# A minibinder against a Methanocella glutamine amidotransferase domain

The target is a glutamine amidotransferase type-2 domain-containing protein from Methanocella.

Target sequence: MCELFGFSGIREAGVEDGLRSFAEHSDRNPHGWGLAYYGSGVPVIKKKAIEARKSPEYYHAIRLARSDIIITHIRHASCGKINEANCHPFYQPYLGKHWAFAHNGHVDGVARHPRTQGETDSESVFNVLLDNVGRYRHLDNGTSYNGIARGVASLFDDYEFGRQVGLNFVMSDGNAIYTFNHHTDKPMFYAYEDHGVTVSTQKLDGYEWEPMPADRLLLLKKGHICEISDKI

Starting binder: MSSRFEKMREKAEDIAREIEEVRRAIRSGSRSDDELIKLLYSLQRRLFKLIVQSDEIEDASDEERREFRRFLRESLEAIRELLELI

Folding the sequences together gives this model.
Amino acid sequence: MCELFGFSGIREAGVEDGLRSFAEHSDRNPHGWGLAYYGSGVPVIKKKAIEARKSPEYYHAIRLARSDIIITHIRHASCGKINEANCHPFYQPYLGKHWAFAHNGHVDGVARHPRTQGETDSESVFNVLLDNVGRYRHLDNGTSYNGIARGVASLFDDYEFGRQVGLNFVMSDGNAIYTFNHHTDKPMFYAYEDHGVTVSTQKLDGYEWEPMPADRLLLLKKGHICEISDKI
Amino acid sequence: MSSRFEKMREKAEDIAREIEEVRRAIRSGSRSDDELIKLLYSLQRRLFKLIVQSDEIEDASDEERREFRRFLRESLEAIRELLELI
Repeated sequence: MCELFGFSGIREAGVEDGLRSFAEHSDRNPHGWGLAYYGSGVPVIKKKAIEARKSPEYYHAIRLARSDIIITHIRHASCGKINEANCHPFYQPYLGKHWAFAHNGHVDGVARHPRTQGETDSESVFNVLLDNVGRYRHLDNGTSYNGIARGVASLFDDYEFGRQVGLNFVMSDGNAIYTFNHHTDKPMFYAYEDHGVTVSTQKLDGYEWEPMPADRLLLLKKGHICEISDKI
Repeated sequence: MSSRFEKMREKAEDIAREIEEVRRAIRSGSRSDDELIKLLYSLQRRLFKLIVQSDEIEDASDEERREFRRFLRESLEAIRELLELI
């Protein structure tokens, strides 16, 4: 099972201490790490298919990552090859924005999406969500919130109830973070801090964690939670 | 069972009153920004709990539940607007 971390800042900030703890508490996830952080709507993405705790590049990257949007994923490869192409976050330019996506869980039976470059179902899930951002753009004003919510609903419609094992994700276009908590064995949490709001699958030291409401899309923008959907 | 729904409505009304108290404090300048932000986050957390619980109320009609959810979301919107002012 992988680990997810997302940060939405009031201003650009570093989260180095949290990301050190994140890697140090991910000893069951030795198969890769990835980090995305945004500047001017474009993400810097760094990833390696080696254990984060043993990766000098990870510790260098988290020192450099200053942004109001930071996404980190640490991988346990029970499916797919151990390589960089299968590490999260995934990247996709779409409708004039630069999207990043990190996911925990397995979505059985999702068809391989034409835009995927790697092997994971996660990358196909990402692109299904983006298709719905485009399809339902008319329902949105300044965000992609309703499109992503419709995309999540379509994933549930495509599978019979009870077949999905997990759909935890953190997704961003550089303007906001969209996050969703649907996983029985690896729930997500959120915490407010001086610099913004953090979401994580781990209860890192130094935070006051709250359970993230399950089965609801959250919009994080400029350091706080702005929207929560109905149950999807 | 209407008493459970009524208790949730009372909590929601308390939250709405506290939001208004924060709005007045912002206009008067009587509290620091850090204090106001912490109050708003606490109110938001309490609203999230009510939103989640609203799906599980069996003694309210669909219309009552929809109206209650609208009230909660209006309160969340008010919190968001106040956070943007700070």

All structures and effects described here come from computation, not from experiment.

## Tyr41Arg, Arg45Trp and Leu83Tyr

In the starting binder, the first reference, Tyr41 on helix 2 touches target Tyr192 and His224 and hydrogen-bonds to the Gly223 backbone. Binder Arg45, a turn away, forms a salt bridge with target Glu210, while Leu83 on helix 3 meets target His224.

The variant ranks far worse and is dropped. Arg41 finds backbone hydrogen bonds and Tyr83 keeps the histidine contact, but Trp45 cannot pair charges, and binder Gln44 loses its hydrogen bond to target Tyr192. These polar losses may outweigh the added packing.

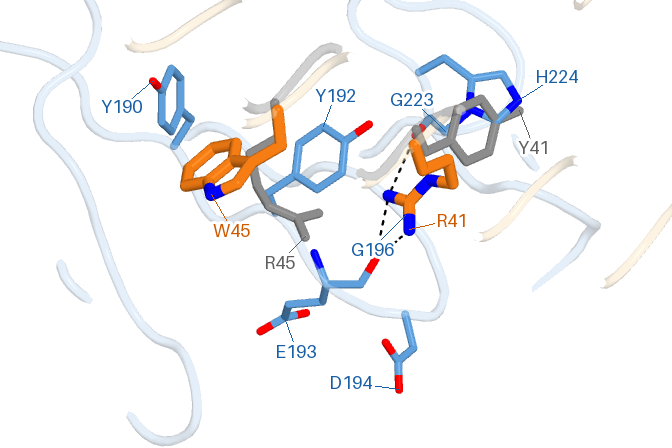
Tyr41Arg and Arg45Trp overlaid near target Tyr190, Tyr192 and Gly223, with old side chains gray, new ones orange and target residues blue. In every panel, a dashed line is a polar contact in that particular model; the discussion ignores those that don't recur across predictions.

## Arg45Leu, Val52Phe and Leu76Ile

Arg45 pairs with target Glu210, Val52 on helix 2 rests against target Pro213, and Leu76 on helix 3 grazes target Ile228.

Predicted affinity is lower, so the reference stands. Phe52 additionally reaches target Arg216 and Ile228, Ile76 has no lasting partner, and Leu45 lies against target Tyr192. Although binder Lys49 takes up the salt bridge, it may not make up for the arginine.

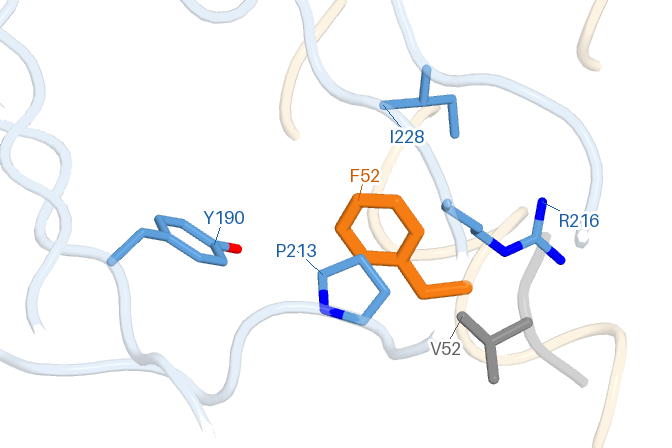
Val52Phe beside target Pro213, Arg216 and Ile228.

## Tyr41Leu, Arg45Ile and Asp55Glu

Each original residue makes a polar link from helix 2: Tyr41 to the target's Gly223 backbone, Arg45 to its Glu210, and Asp55 to its Arg216.

This is a much poorer predicted binder and is set aside. Glu55 preserves its salt bridge, whereas Leu41 and Ile45 offer only packing around target Tyr192. Hydrocarbon alone seems insufficient at one or both positions.

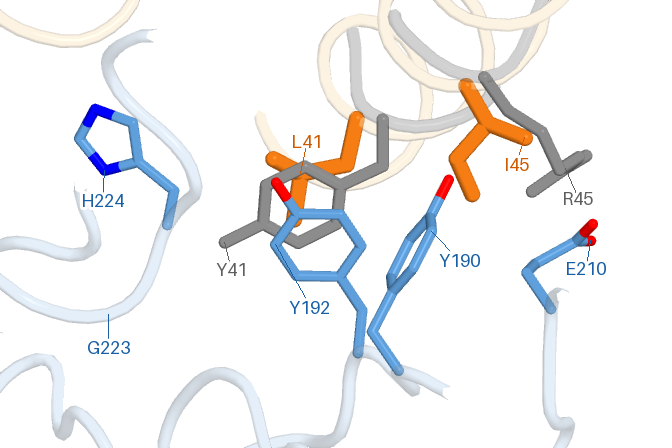
Arg45Ile and Tyr41Leu near target Tyr192, Glu210 and Gly223.

## Asp55Met and Leu83Met

Methionine replaces both Asp55, the charge partner of target Arg216, and Leu83, which leans on target His224.

The modelled interaction gets much weaker, and neither replacement is kept. Met55 touches target Arg216 and Ile228 without a salt bridge, Met83 disengages, and the binder shifts. Either original residue could be helping to hold it in register.

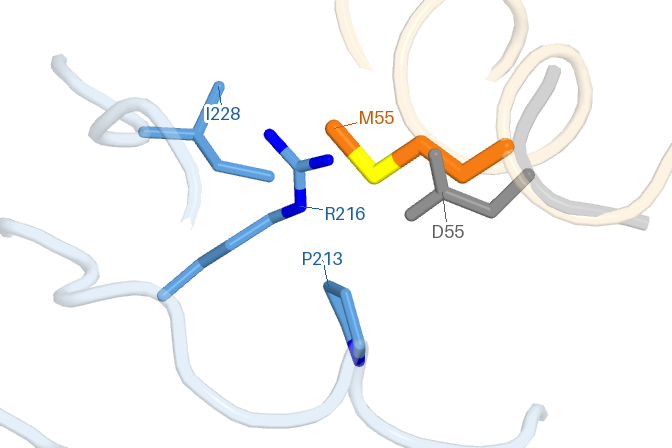
Asp55Met in superposed binders, with target Pro213, Arg216 and Ile228.

## Phe48Val and Arg73Tyr

Phe48 on helix 2 sits on the target's strand residues Tyr190, Ile225 and Ile228. Arg73 on helix 3 bonds to the target backbone at Ile228 and Ser229 and pairs with Asp230, but lies near the target's positive Arg216.

The pair is computed to be favorable and enters the reference. Val48 contacts target Tyr190, Pro213 and Ile228, while Tyr73 keeps the Ile228 hydrogen bond. Binder Tyr41 now settles against target Gly196 and Gly223. Closer seating, relief of charge repulsion, or both could explain the gain.

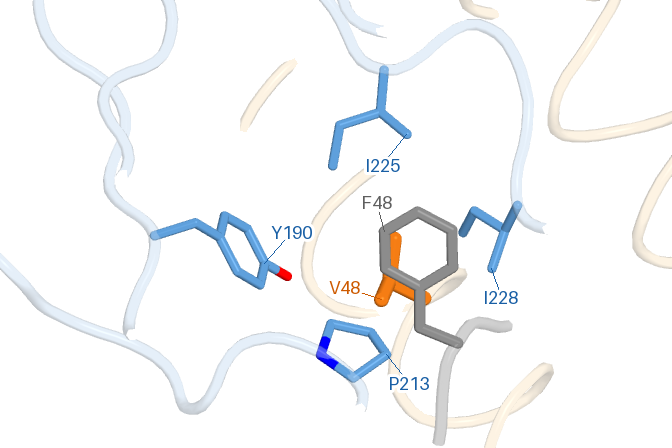
Phe48Val among target Tyr190, Pro213, Ile225 and Ile228.

## Tyr41Arg, Arg45Trp and Glu84Arg

Tyr41 hydrogen-bonds to the backbone of target Gly196 and Gly223, Arg45 bridges to target Glu210, and Glu84 on helix 3 touches target His224.

Predicted affinity is far lower, leaving the reference unchanged. Arg41 and Trp45 spread over more of the target, but the Arg45 salt bridge disappears and Arg84 finds no stable contact. Binder Gln44 also loses its hydrogen bonds to target Tyr192 and Ile225, suggesting that its new neighbors disturb it.

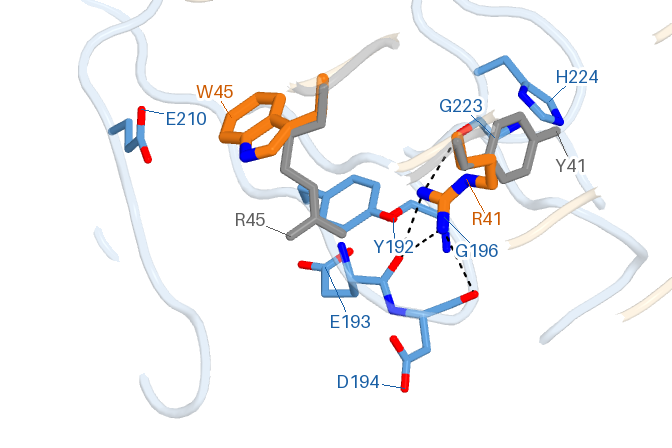
Overlay of Tyr41Arg and Arg45Trp near target Tyr192, Gly196, Glu210 and Gly223.

## Lys49Arg and Val52Ile

On helix 2, Lys49 forms an ion pair with target Glu210, and Val52 covers target Pro213.

The variant ranks about level with the reference, which stays. Arg49 and Ile52 keep the same partners, so conserving charge and hydrophobic character appears sufficient here.

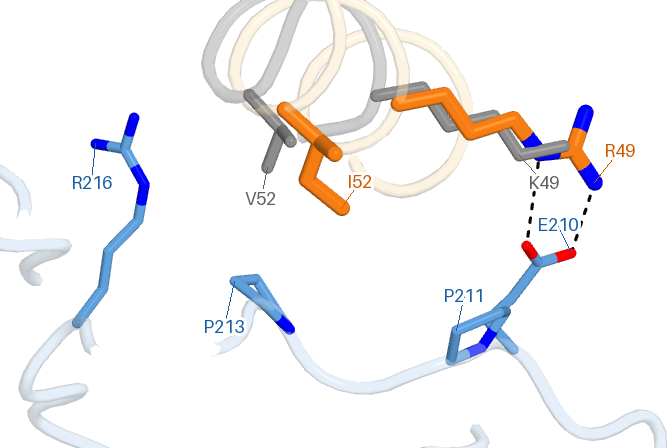
Lys49Arg and Val52Ile with target Glu210 and Pro213.

## Glu10Ala, Ile51Tyr and Val52Ile

Binder Glu10 on helix 1 has no regular partner on the target. Ile51 on helix 2 meets target Ile228, and Val52 meets target Pro213.

Predicted affinity is essentially unchanged, and nothing is carried forward. Tyr51 adds a hydrogen bond to the target's Ile228 backbone, and Ile52 reaches target Arg216. Binder Val48, however, loses target Tyr190 and Pro213, so gains and losses may cancel.

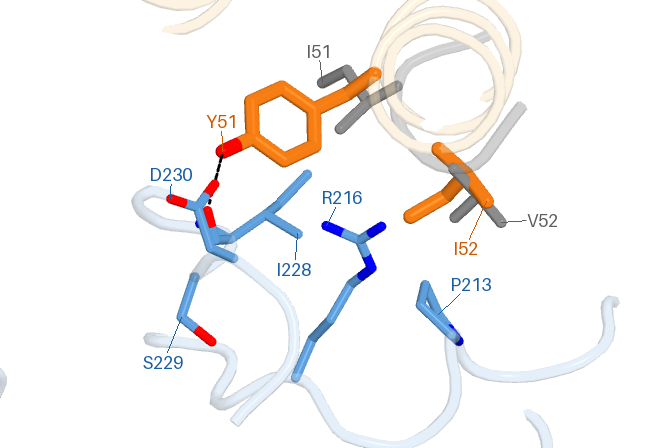
Ile51Tyr and Val52Ile beside target Pro213, Arg216 and Ile228.

## Tyr41Leu, Val48Trp and Asp55Tyr

Tyr41 bonds to target Gly196 and Gly223, Val48 fits among target Tyr190, Pro213 and Ile228, and Asp55 pairs with target Arg216.

The combination is computed to be strongly unfavorable and is discarded. The binder docks differently, with Trp48 along the target strand from Ile225 to Ile228 and Leu41 only brushing target His224. Tyr55 makes no salt bridge. Excess bulk and lost polar anchors plausibly act together.

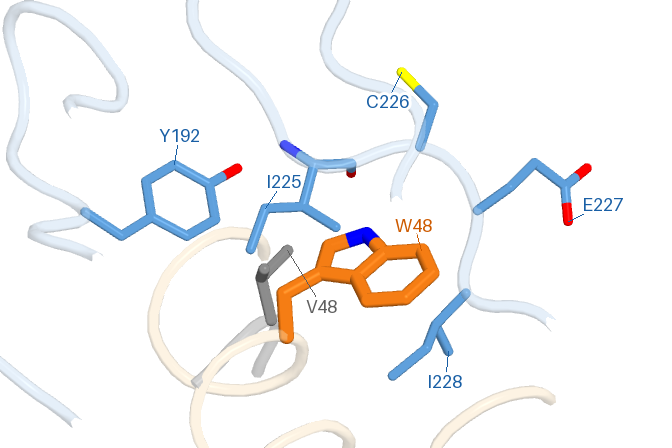
Val48Trp in overlaid binders, with target Tyr192 and Ile225 through Ile228.

## Tyr73Trp and Glu77Tyr

On helix 3, Tyr73 hydrogen-bonds to the backbone of target Ile228, while Glu77 makes no consistent contact.

The modelled interaction gets stronger, making this variant the reference. Trp73 retains the backbone bond, and Tyr77 both lies against and hydrogen-bonds to target Glu227. A neutral donor should suit that carboxylate better than another acid, although the two replacements are not separated here.

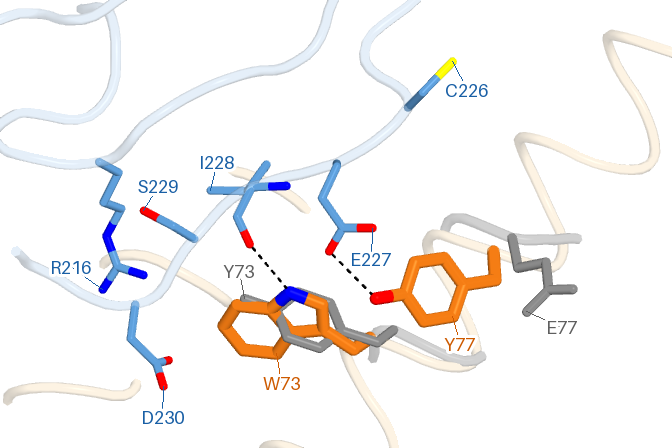
Tyr73Trp and Glu77Tyr near target Glu227 and Ile228.

## Lys38Ile and Leu76Phe

Lys38 on helix 2 just reaches target Asp194, and Leu76 rests on target Glu227 and Ile228.

The ranking hardly moves, and the reference is retained. Ile38 is out of contact, while Phe76 extends to target Ile225 and Cys226. Binder Trp73 loses its backbone bond and Tyr77 its packing, which may offset the larger ring's contribution.

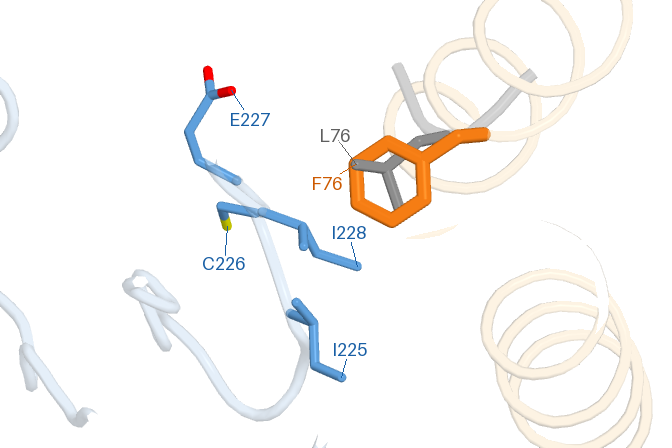
Leu76Phe alongside target Ile225, Cys226, Glu227 and Ile228.

## Ile51Tyr, Val52Ile and Arg69Trp

Binder Ile51 and Val52 touch target Ile228 and Pro213, respectively. Arg69 on helix 3 pairs with target Asp230, close to the like charge of target Arg216.

The result is a far poorer predicted binder and is not kept. Its placement on the target is too uncertain for contacts to explain the loss.

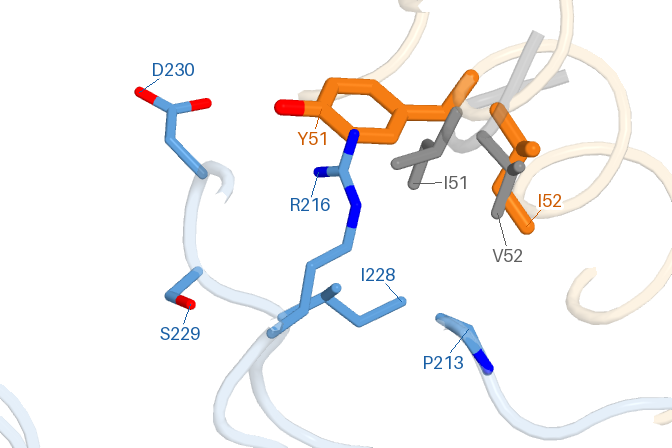
Ile51Tyr and Val52Ile laid onto the reference pose, near target Pro213, Arg216 and Ile228.

## Tyr41Phe and Asp55Thr

These replacements remove the hydroxyl of Tyr41, which bonds to target Gly196 and Gly223, and the charge of Asp55, which faces target Arg216.

Predicted affinity is much lower, so both original residues stay. The binder slips: Phe41 moves to target Ile10 and Asp194, Thr55 merely touches target Arg216, and binder Gln44 releases target Ile225. The hydroxyl, the carboxylate or both probably help fix the orientation.

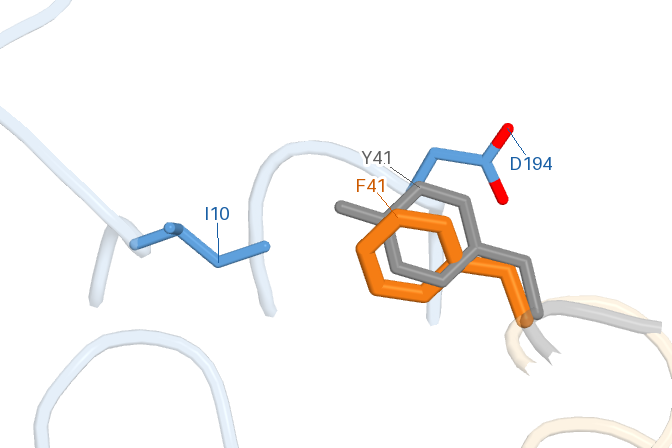
Tyr41Phe in superposed binders, with target Ile10 and Asp194.

## Arg69Trp and Trp73Gln

Arg69 forms a salt bridge with target Asp230, and Trp73 bonds to the target's Ile228 backbone.

The change is computed to be roughly neutral and is not adopted. Trp69 lies against target Arg216, Ser229 and Asp230, and Gln73 supplies the same backbone bond, suggesting that position 73 needs no ring. Since Trp69 is tolerated here, its earlier poor showing may reflect the combination with Tyr51 and Ile52.

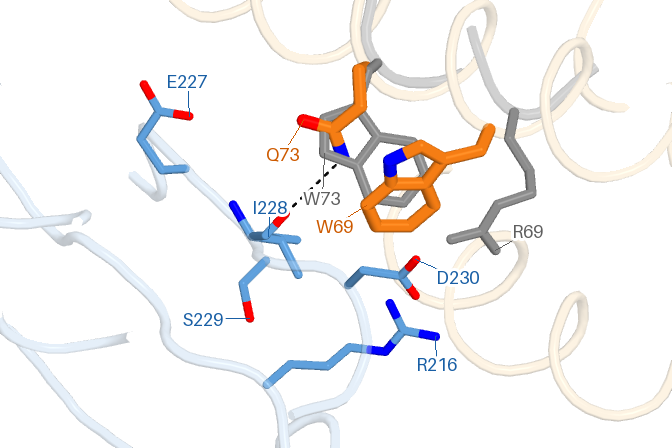
Arg69Trp and Trp73Gln near target Arg216, Ile228 and Asp230.

## Ser2Pro, Trp73Gln and Leu83Phe

Ser2 lies in a binder loop without lasting target contact. Trp73 bonds to the backbone of target Ile228, and Leu83 abuts target His224.

The variant ranks better and becomes the reference. Pro2 remains unengaged, Gln73 only skims target Glu227 and Ile228, and binder Arg80 gains a salt bridge to target Glu227. Phe83 meets target His224, where an aromatic ring may pack better than leucine, but no single replacement can be credited.

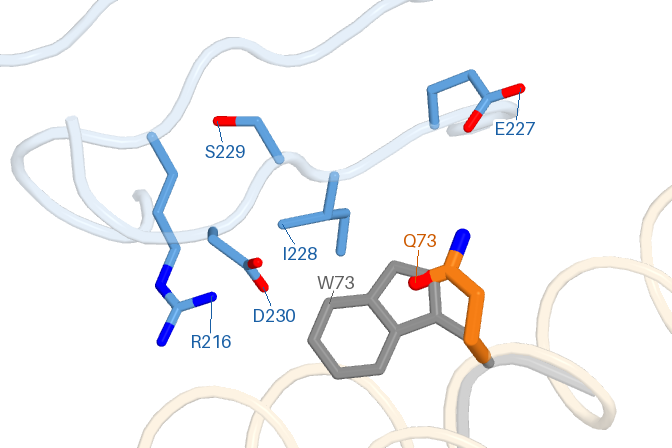
Trp73Gln beside target Glu227 and Ile228.

## What the target asks of a binder

This last reference is the best design overall and ranks far better than the start. It carries Ser2Pro, Phe48Val, Arg73Gln, Glu77Tyr and Leu83Phe, and its interface is predicted with confidence.

Final binder: MPSRFEKMREKAEDIAREIEEVRRAIRSGSRSDDELIKLLYSLQRRLVKLIVQSDEIEDASDEERREFRRFLQESLYAIRELFELI

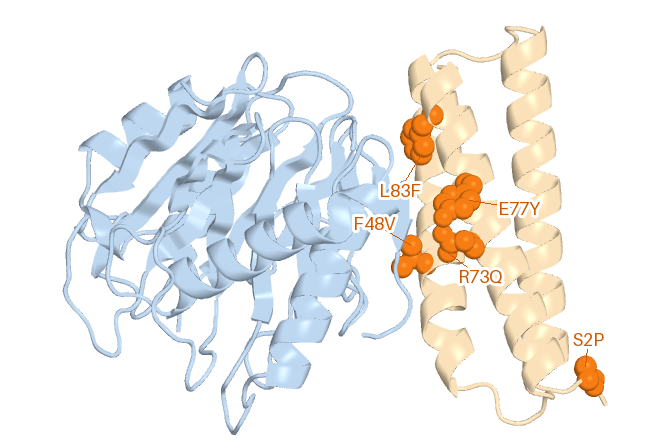
The final complex, with the target pale blue, the binder pale orange and side chains that differ from the start as orange spheres.

The predictions favor a helix 2 with polar anchors flanking a compact hydrophobic center. At one end, binder Tyr41 bonds to the target's Gly196 and Gly223 backbone, Gln44 to its Tyr192 and Ile225, and the positive Arg45 and Lys49 pair with its Glu210. At the other, an acid at binder position 55 meets target Arg216 and Lys231. Between them, binder Val48, Ile51 and Val52 cover the patch formed by target Tyr190, Pro213 and Ile228.

On helix 3, they favor Leu76, Tyr77, Arg80 and Phe83, which offer packing and hydrogen-bond donors to the target strand from His224 to Ile228. Binder position 73 accepts several neutral side chains.

The predictions argue against trading polar anchors for more contact surface. Every variant that replaces binder Tyr41, Arg45 or Asp55 ranks worse, though none changes one of them alone. Larger rings at binder positions 48, 51, 52 and 76 bring no predicted gain in the combinations tried.